The target was an IS110 family transposase from Rhizobium, or possibly one domain of it. Its binding site was a largely helical patch of nonpolar side chains, together with charged residues and accessible backbone groups.

Target sequence: MQGKVSFEEDAMPVVYAGVDVSKEWLDVHLHPLGESRRFSNDKTGIRQLKRLLARHRPKSIVMEATGKFHRPAHRSLWLDGFAVAVIDPLRARMFARACGYLAKTDRLDARFLALLAESLRPPAD

The starting design was a three-helix minibinder of 71 residues: QSSLFRLVLENAKGKSKEEIERIADDVLRELREEYRKAEEAGKASGGYRRQFLWFARQIQEMRDYVLRNRQ

Here is the predicted structure of the unmutated complex.
Amino acid sequence: MQGKVSFEEDAMPVVYAGVDVSKEWLDVHLHPLGESRRFSNDKTGIRQLKRLLARHRPKSIVMEATGKFHRPAHRSLWLDGFAVAVIDPLRARMFARACGYLAKTDRLDARFLALLAESLRPPAD
Amino acid sequence: QSSLFRLVLENAKGKSKEEIERIADDVLRELREEYRKAEEAGKASGGYRRQFLWFARQIQEMRDYVLRNRQ
């Protein structure tokens, strides 16, 4: 008979995050929690993003390279020691196509990026 | 296995073995061409190459997983 184990910790899943970056927004999805949040893509929004990620402690975070728009968030997360991988958007869309995921647009969302973070278990950039 | 692999298996229902293989082969061909173009442009750093190899391996593993489990 195994010993008594805390239900809180036994029930806690490993969390993965996807961050969809645009000029104006940081869209975040936490898998498998199912939580989605939107923050501004500026100093204030990046701080809020980091607070959310620090609370949930995702094992891996995936973000698409969106020209220059992802760089402030990526650098800030990297400096704080988050395990973030930056994925080429064309490659991510090719992979999503192989998965049968893309149905409505060619744009990937934060939810798919979080699923990718789970599957890749990546080295960070 | 992972949530993504379960999603892929669900999306593959009703597809033949040949169709599943063709989709993976088409994506792998496009991925290799993208890498070749990046290499020609001088952008194929070690990190860029590692990510390419990662995606190629994942597509192959996903294909194999689906073929094993689709029945």
């Amino acid at each position: 008979m195994q010993g008594k184990v805390s239900f809180e910790e036994d029930a806690m899943p490993v969390v993965y995050a996807g961050v969809d970056v645009s000029k104006e927004w940081l869209d975040v999805h936490l898998h498998p929690l199912g939580e989605s949040r939107r923050f501004s893509n500026d100093k204030t929004g990046i701080r809020q993003l980091k607070r959310l990620l620090a609370r949930h402690r995702p094992k891996s975070i995936v973000m698409e390279a969106t020209g220059k728009f992802h760089r402030p968030a990526h650098r800030s997360l990297w400096l704080d020691g988050f395990a973030v991988a930056v994925i080429d958007p064309l490659r991510a869309r090719m992979f999503a196509r192989a998965c049968g995921y893309l149905a409505k647009t060619d744009r990937l969302d934060a939810r798919f990026l979080a699923l990718l973070a789970e599957s890749l278990r990546p080295p960070a950039d | 296995q992972s949530s993504l692999f379960r999603l892929v298996l669900e999306n593959a229902k009703g597809k033949s073995k040949e169709e599943i293989e063709r989709i993976a082969d088409d994506v792998l061909r496009e991925l290799r061409e993208e890498y070749r173009k990046a290499e020609e442009a001088g952008k194929a750093s070690g990190g860029y190459r590692r990510q390419f190899l990662w995606f190629a391996r994942q597509i192959q593993e996903m294909r194999d997983y689906v073929l094993r489990n689709r029945q």

All structures and binding effects described here were model predictions, and experiments might show something different. Each variant was made from, and compared with, the best design up to that point, called the parent sequence. A substitution was carried forward only if it improved on that parent.

The first variant, L31→V, shortened a leucine in binder helix 2 that rested against target R91 and M94. The computed verdict was a large loss. Valine only grazed M94, and the binder also lost the salt bridge from its E34 and the backbone hydrogen bond from its Y48, both to target R91. Leucine's reach probably helped support these neighbouring interactions.

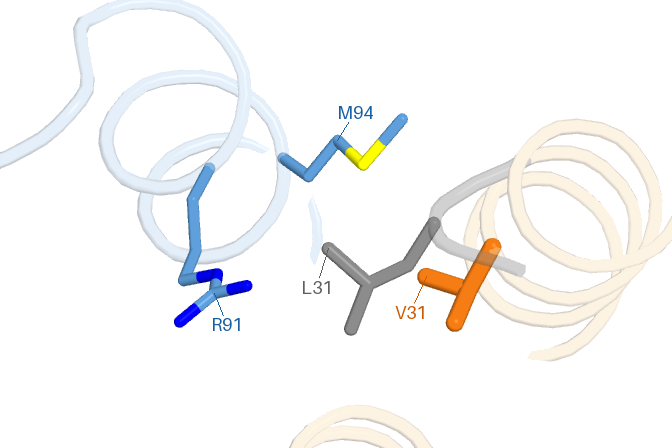
L31→V beside target R91 and M94, with the old side chain gray, the new one orange and target residues blue. Only one of the repeated predictions is pictured each time, with dashes for its possible hydrogen bonds; some don't hold up in repeat predictions, and the text doesn't count them.

In binder helix 3, M62→W replaced a methionine that touched target A98 and C99. Under this substitution, predicted affinity went down sharply. The binder could not be placed reliably, so there were no new contacts to interpret. A rigid indole may have been too bulky for a space that suited flexible methionine.

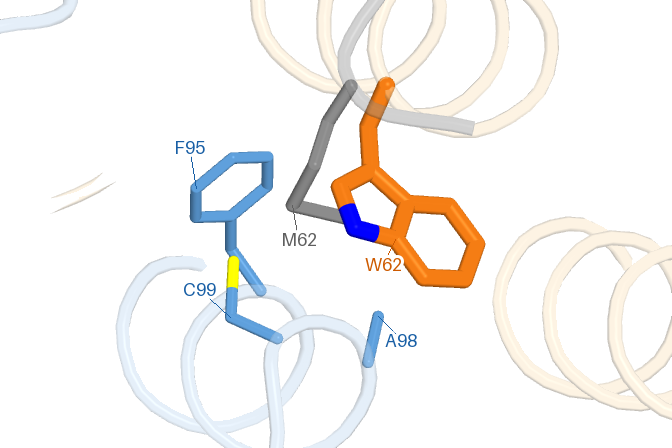
M62→W with target F95, A98 and C99.

Q58→L, in the same helix, exchanged a glutamine lying against target F95 and L120. In this variant, modelled recognition of the target was better. Leucine kept both contacts and added target S119. The glutamine had made no hydrogen bond across the interface, so a nonpolar side chain of similar size probably matched these hydrophobic neighbours better. L58 entered the parent sequence.

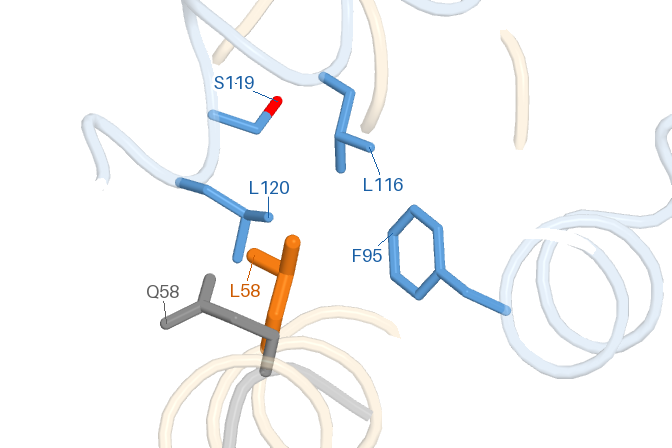
Q58→L with target F95, L116, S119 and L120.

L4→Y altered a helix 1 leucine nestled among target F95, C99 and L115. In silico, the variant's affinity declined steeply relative to the parent sequence. No dependable binding arrangement emerged. Tyrosine's larger ring and polar hydroxyl plausibly fitted poorly into this nonpolar cluster.

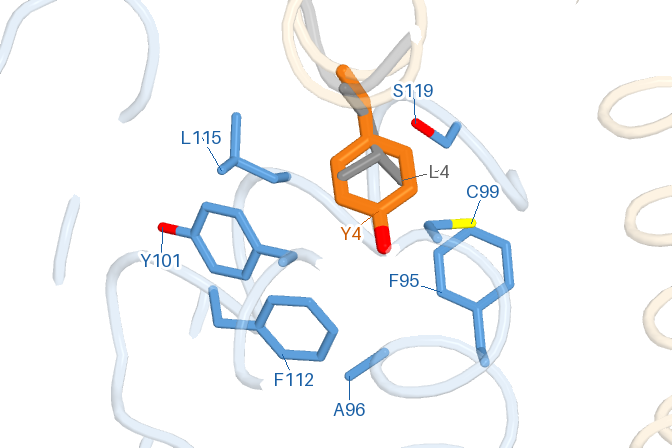
L4→Y amid target residues including F95, C99, F112 and L115.

F55→A removed a helix 3 aromatic ring that contacted target I87, R91, F95, L116 and L120. I'd call it a heavy loser for predicted binding. The resulting complex was too uncertain to read, but a methyl group could hardly fill the same space, suggesting that the ring served as a central hydrophobic anchor.

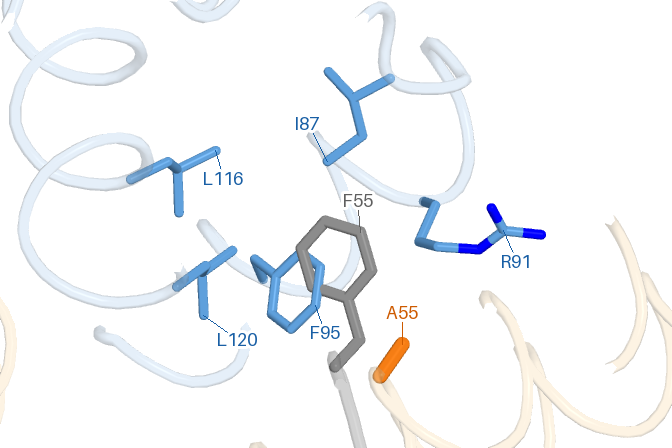
F55→A with target I87, R91, F95, L116 and L120.

Next door, W54→A removed a binder ring that leaned on target P122 and P123. The computed verdict was a gain. Alanine touched target L120 instead. These contacts did not explain the improvement, although shedding bulk may have let the helix settle more comfortably. A54 was carried forward, and the comparison with binder F55 showed how differently adjacent aromatic residues could contribute.

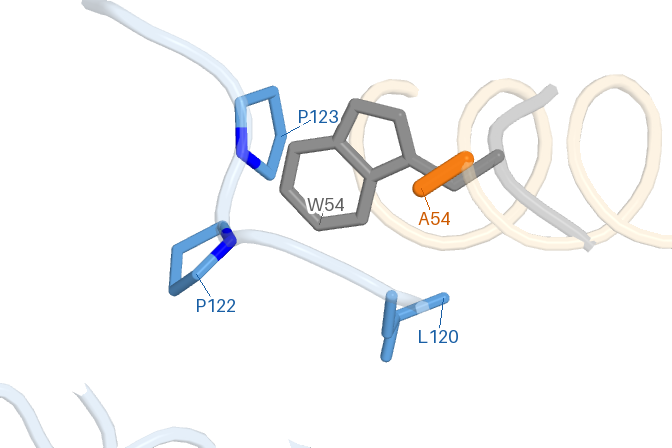
W54→A with target L120, P122 and P123.

E34→Y replaced a helix 2 glutamate that formed a salt bridge with target R91 and touched M94, but also sat near the negatively charged target D88. Under this substitution, expected affinity went down markedly. Tyrosine lay against target L90, R91 and M94, while binder Y48 lost its hold on R91 and binder Q51 lost its hydrogen bond to the target V86 backbone. The charge pair and surrounding bonds apparently mattered more than relief from repulsion.

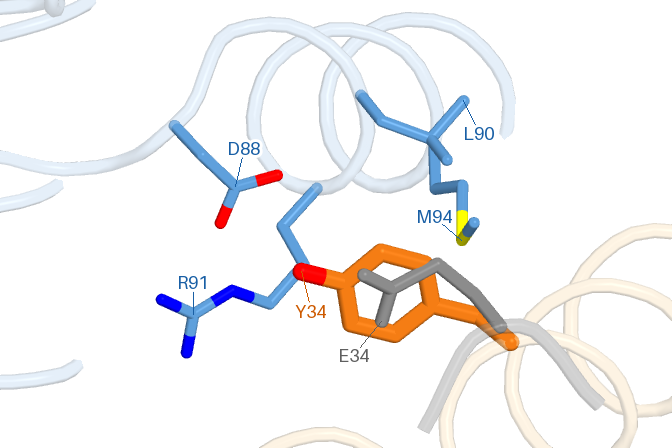
E34→Y with target D88, L90, R91 and M94.

A54→M lengthened the helix 3 alanine that now touched target L120. Predicted recognition of the target was intact, but about the same as before. Methionine reached target P122 and P123 as well as L120. As with tryptophan, touching these prolines seemed to offer little net benefit, and the parent sequence kept alanine.

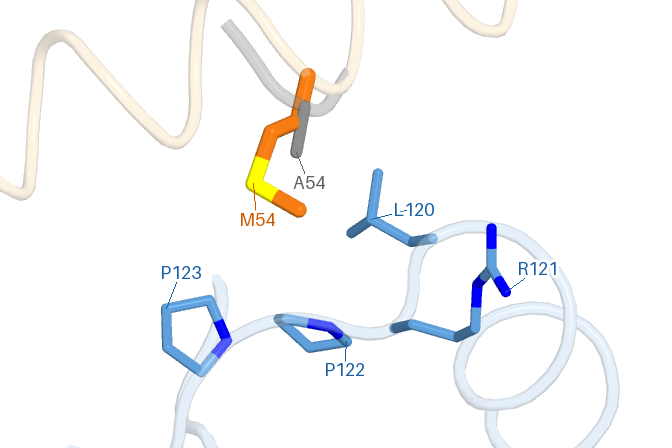
A54→M with target L120, R121, P122 and P123.

Q51→F changed a helix 3 glutamine that hydrogen-bonded to target R91 and the backbone of V86 and D88, while touching I87. In silico, affinity fell far below that of the parent sequence. Phenylalanine instead met target L120, P122 and P123. Binder F55 and M62 gained contacts, but binder S2, S3 and L4 lost some. The ring could not reproduce the amide's hydrogen bonds, which probably helped position the binder.

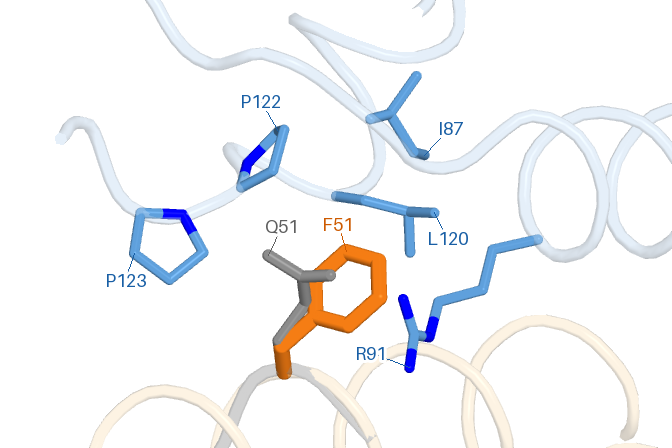
Q51→F, with the old binder laid onto the new pose, near target I87, R91, L120, P122 and P123.

I59→T put a smaller, more polar residue where a helix 3 isoleucine met target F95 and A98. I'd call this neutral for modelled binding. Threonine only brushed F95, but binder E30, F55 and M62 picked up contacts with target M94, A92 and A98, respectively. Those adjustments may have offset the lost packing. Isoleucine stayed.

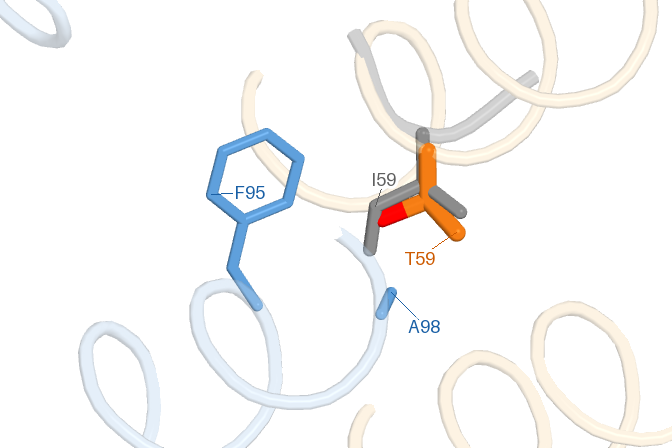
I59→T with target F95 and A98.

Near the beginning of helix 1, S3→Q extended a serine that hydrogen-bonded to target H31. The predicted verdict was neutral. Glutamine preserved the bond and added packing against target H31 and L115. The cost of ordering a longer, flexible side chain perhaps cancelled that benefit, and serine was retained.

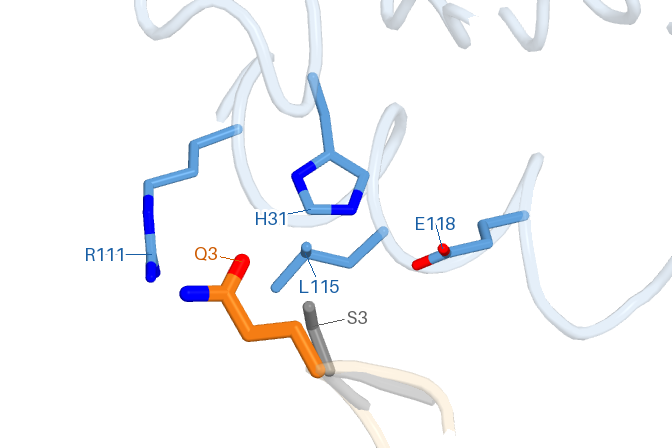
S3→Q with target H31, R111, L115 and E118.

Q51→W returned to the binder glutamine that touched target I87 and bonded to R91 and the V86 and D88 backbone. With this substitution, computed affinity went down greatly. Tryptophan spread across target I87, R91, L120, P122 and P123, yet the glutamine's hydrogen bonds vanished, as did those from binder S2 to target S119 and binder Y48 to target R91. Broad contact appeared to be a poor replacement for precise polar bonding.

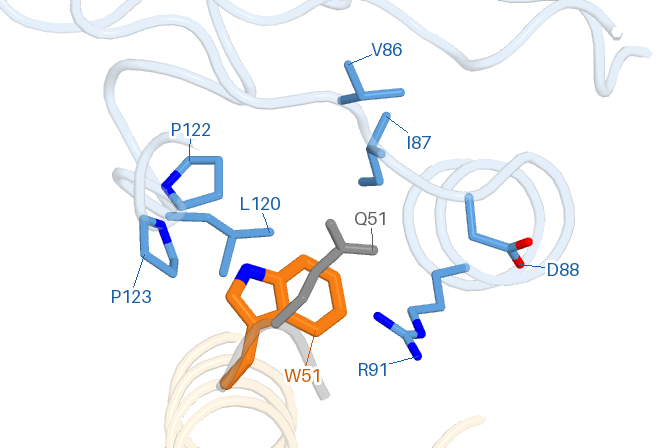
Q51→W with target V86, I87, D88, R91, L120, P122 and P123.

A12→Y enlarged a helix 1 alanine that had no consistent contact with the target. In this variant, predicted recognition was better. Tyrosine hydrogen-bonded to the backbone of target A98 and lay over A98, C99 and G100. Binder M62 also gained contact with target A98, although binder N11 lost its bond to the G100 backbone. The small target residues here probably left room for a ring, with backbone available to its hydroxyl. Y12 joined the parent sequence.

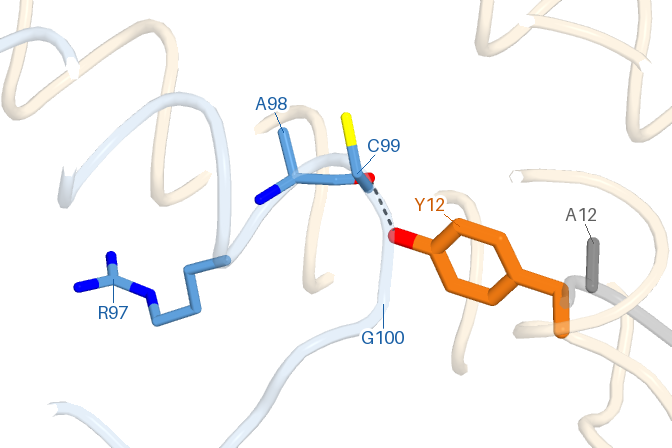
A12→Y with target R97, A98, C99 and G100.

Q51→E kept the shape of the binder glutamine, still touching target I87 and bonded to the V86 and D88 backbone, but gave it a negative charge. In silico, affinity declined relative to the parent sequence. Glutamate formed a salt bridge with target R91 and gave up the backbone bonds. Unlike an amide, a carboxylate cannot donate hydrogen bonds. Together with the aromatic variants, this suggested that the position needed a well-placed donor.

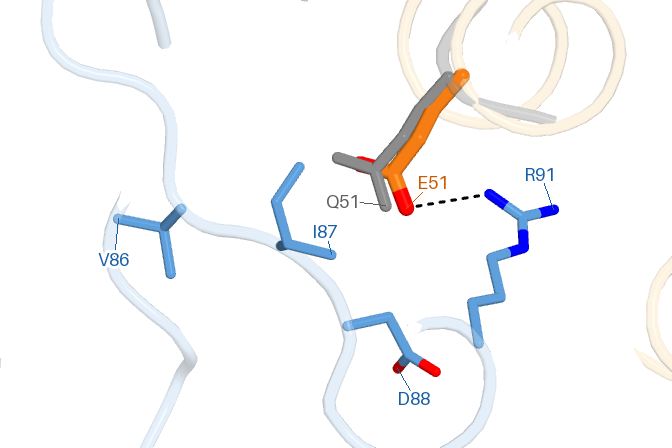
Q51→E with target V86, I87, D88 and R91.

E34→Y was then tried in the parent sequence containing Y12, where the helix 2 glutamate still paired with target R91, touched M94 and sat near D88. I'd again call it a heavy loser for predicted binding. This time tyrosine hydrogen-bonded to target D88 and also contacted L90, R91 and M94. However, the salt bridge was gone, along with binder L31's contact and Y48's bond to target R91, and binder Q51's bond to target V86. The repeat strengthened the inference that glutamate supported a wider network.

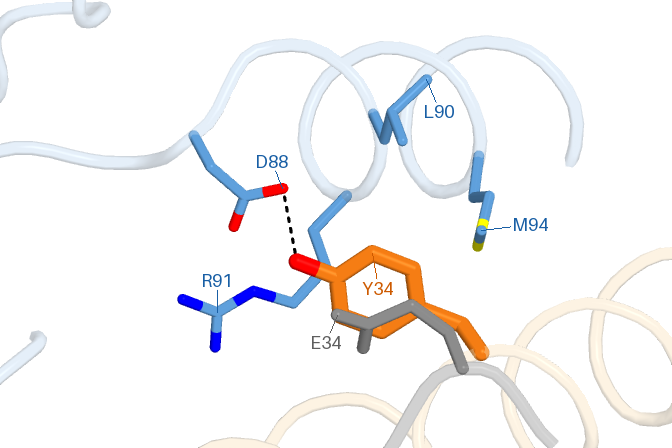
E34→Y beside target D88, L90, R91 and M94.

L31→Y introduced a ring at the helix 2 leucine that contacted target R91 and M94. The computed verdict was a loss. Tyrosine kept those contacts and bonded to the backbone of target R91 and F95, while binder Q51 traded its bond to the target D88 backbone for one to R91. Since both valine and tyrosine disturbed neighbouring bonds, leucine's size and shape probably suited this space best of the three.

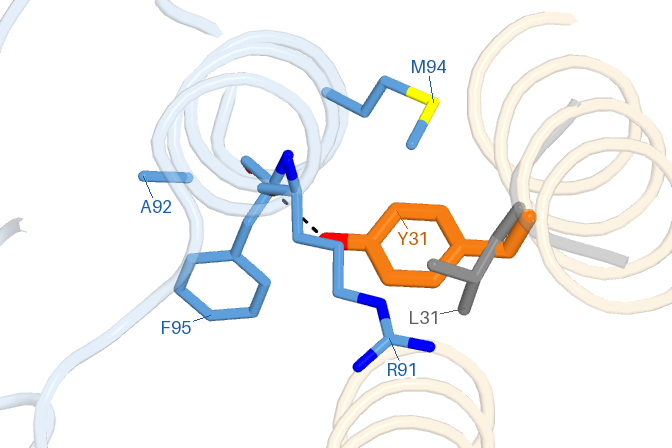
L31→Y with target R91, A92, M94 and F95.

R50→K conserved the positive charge of a helix 3 arginine that only skimmed target P123. Modelled recognition of the target was essentially unchanged. Lysine made no lasting contact, and binder Y12 lost its contact with target G100. Position 50 seemed peripheral, and arginine stayed.

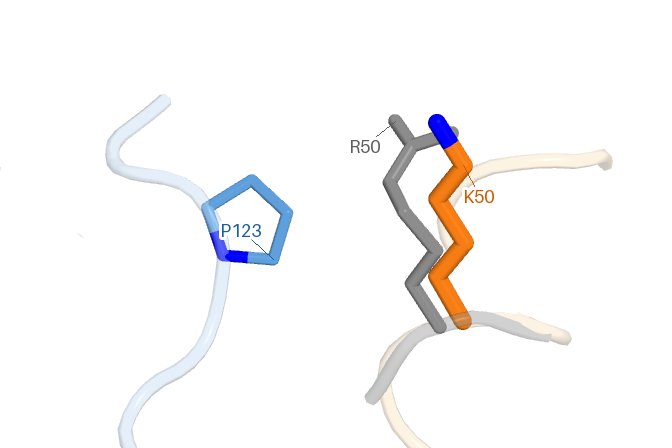
R50→K with target P123.

The best design overall carried Q58→L + W54→A + A12→Y. Its predicted binding was far better than that of the starting design, and its interface was modelled with confidence.

Final sequence: QSSLFRLVLENYKGKSKEEIERIADDVLRELREEYRKAEEAGKASGGYRRQFLAFARLIQEMRDYVLRNRQ

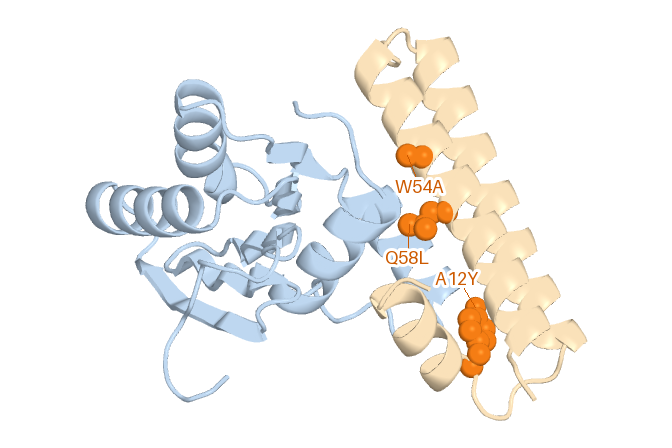
The final complex, with the target pale blue, the binder pale orange and the side chains changed by Q58→L + W54→A + A12→Y as orange spheres.

Against this target, the predictions favored a closely fitted nonpolar core: binder F55 and L58 against target F95 and L120, leucines at binder positions 4 and 31, and flexible methionine at 62. Around that core they favored specific polar partners, namely binder E34 paired with target R91, the amide of binder Q51 bonded to the target V86 and D88 backbone, and binder Y12 covering target A98 to G100 while bonding to backbone. A small residue sufficed at binder position 54, and positions 3, 50 and 59 tolerated the alternatives tried.

The predictions disfavored removing the binder's ring at 55, shortening its leucine at 31, placing an acid at 51, and the bulky aromatics examined at 4, 31, 34, 51, 54 and 62. Extra contact was not rewarded when it came at the expense of the bonds around target V86, D88 and R91.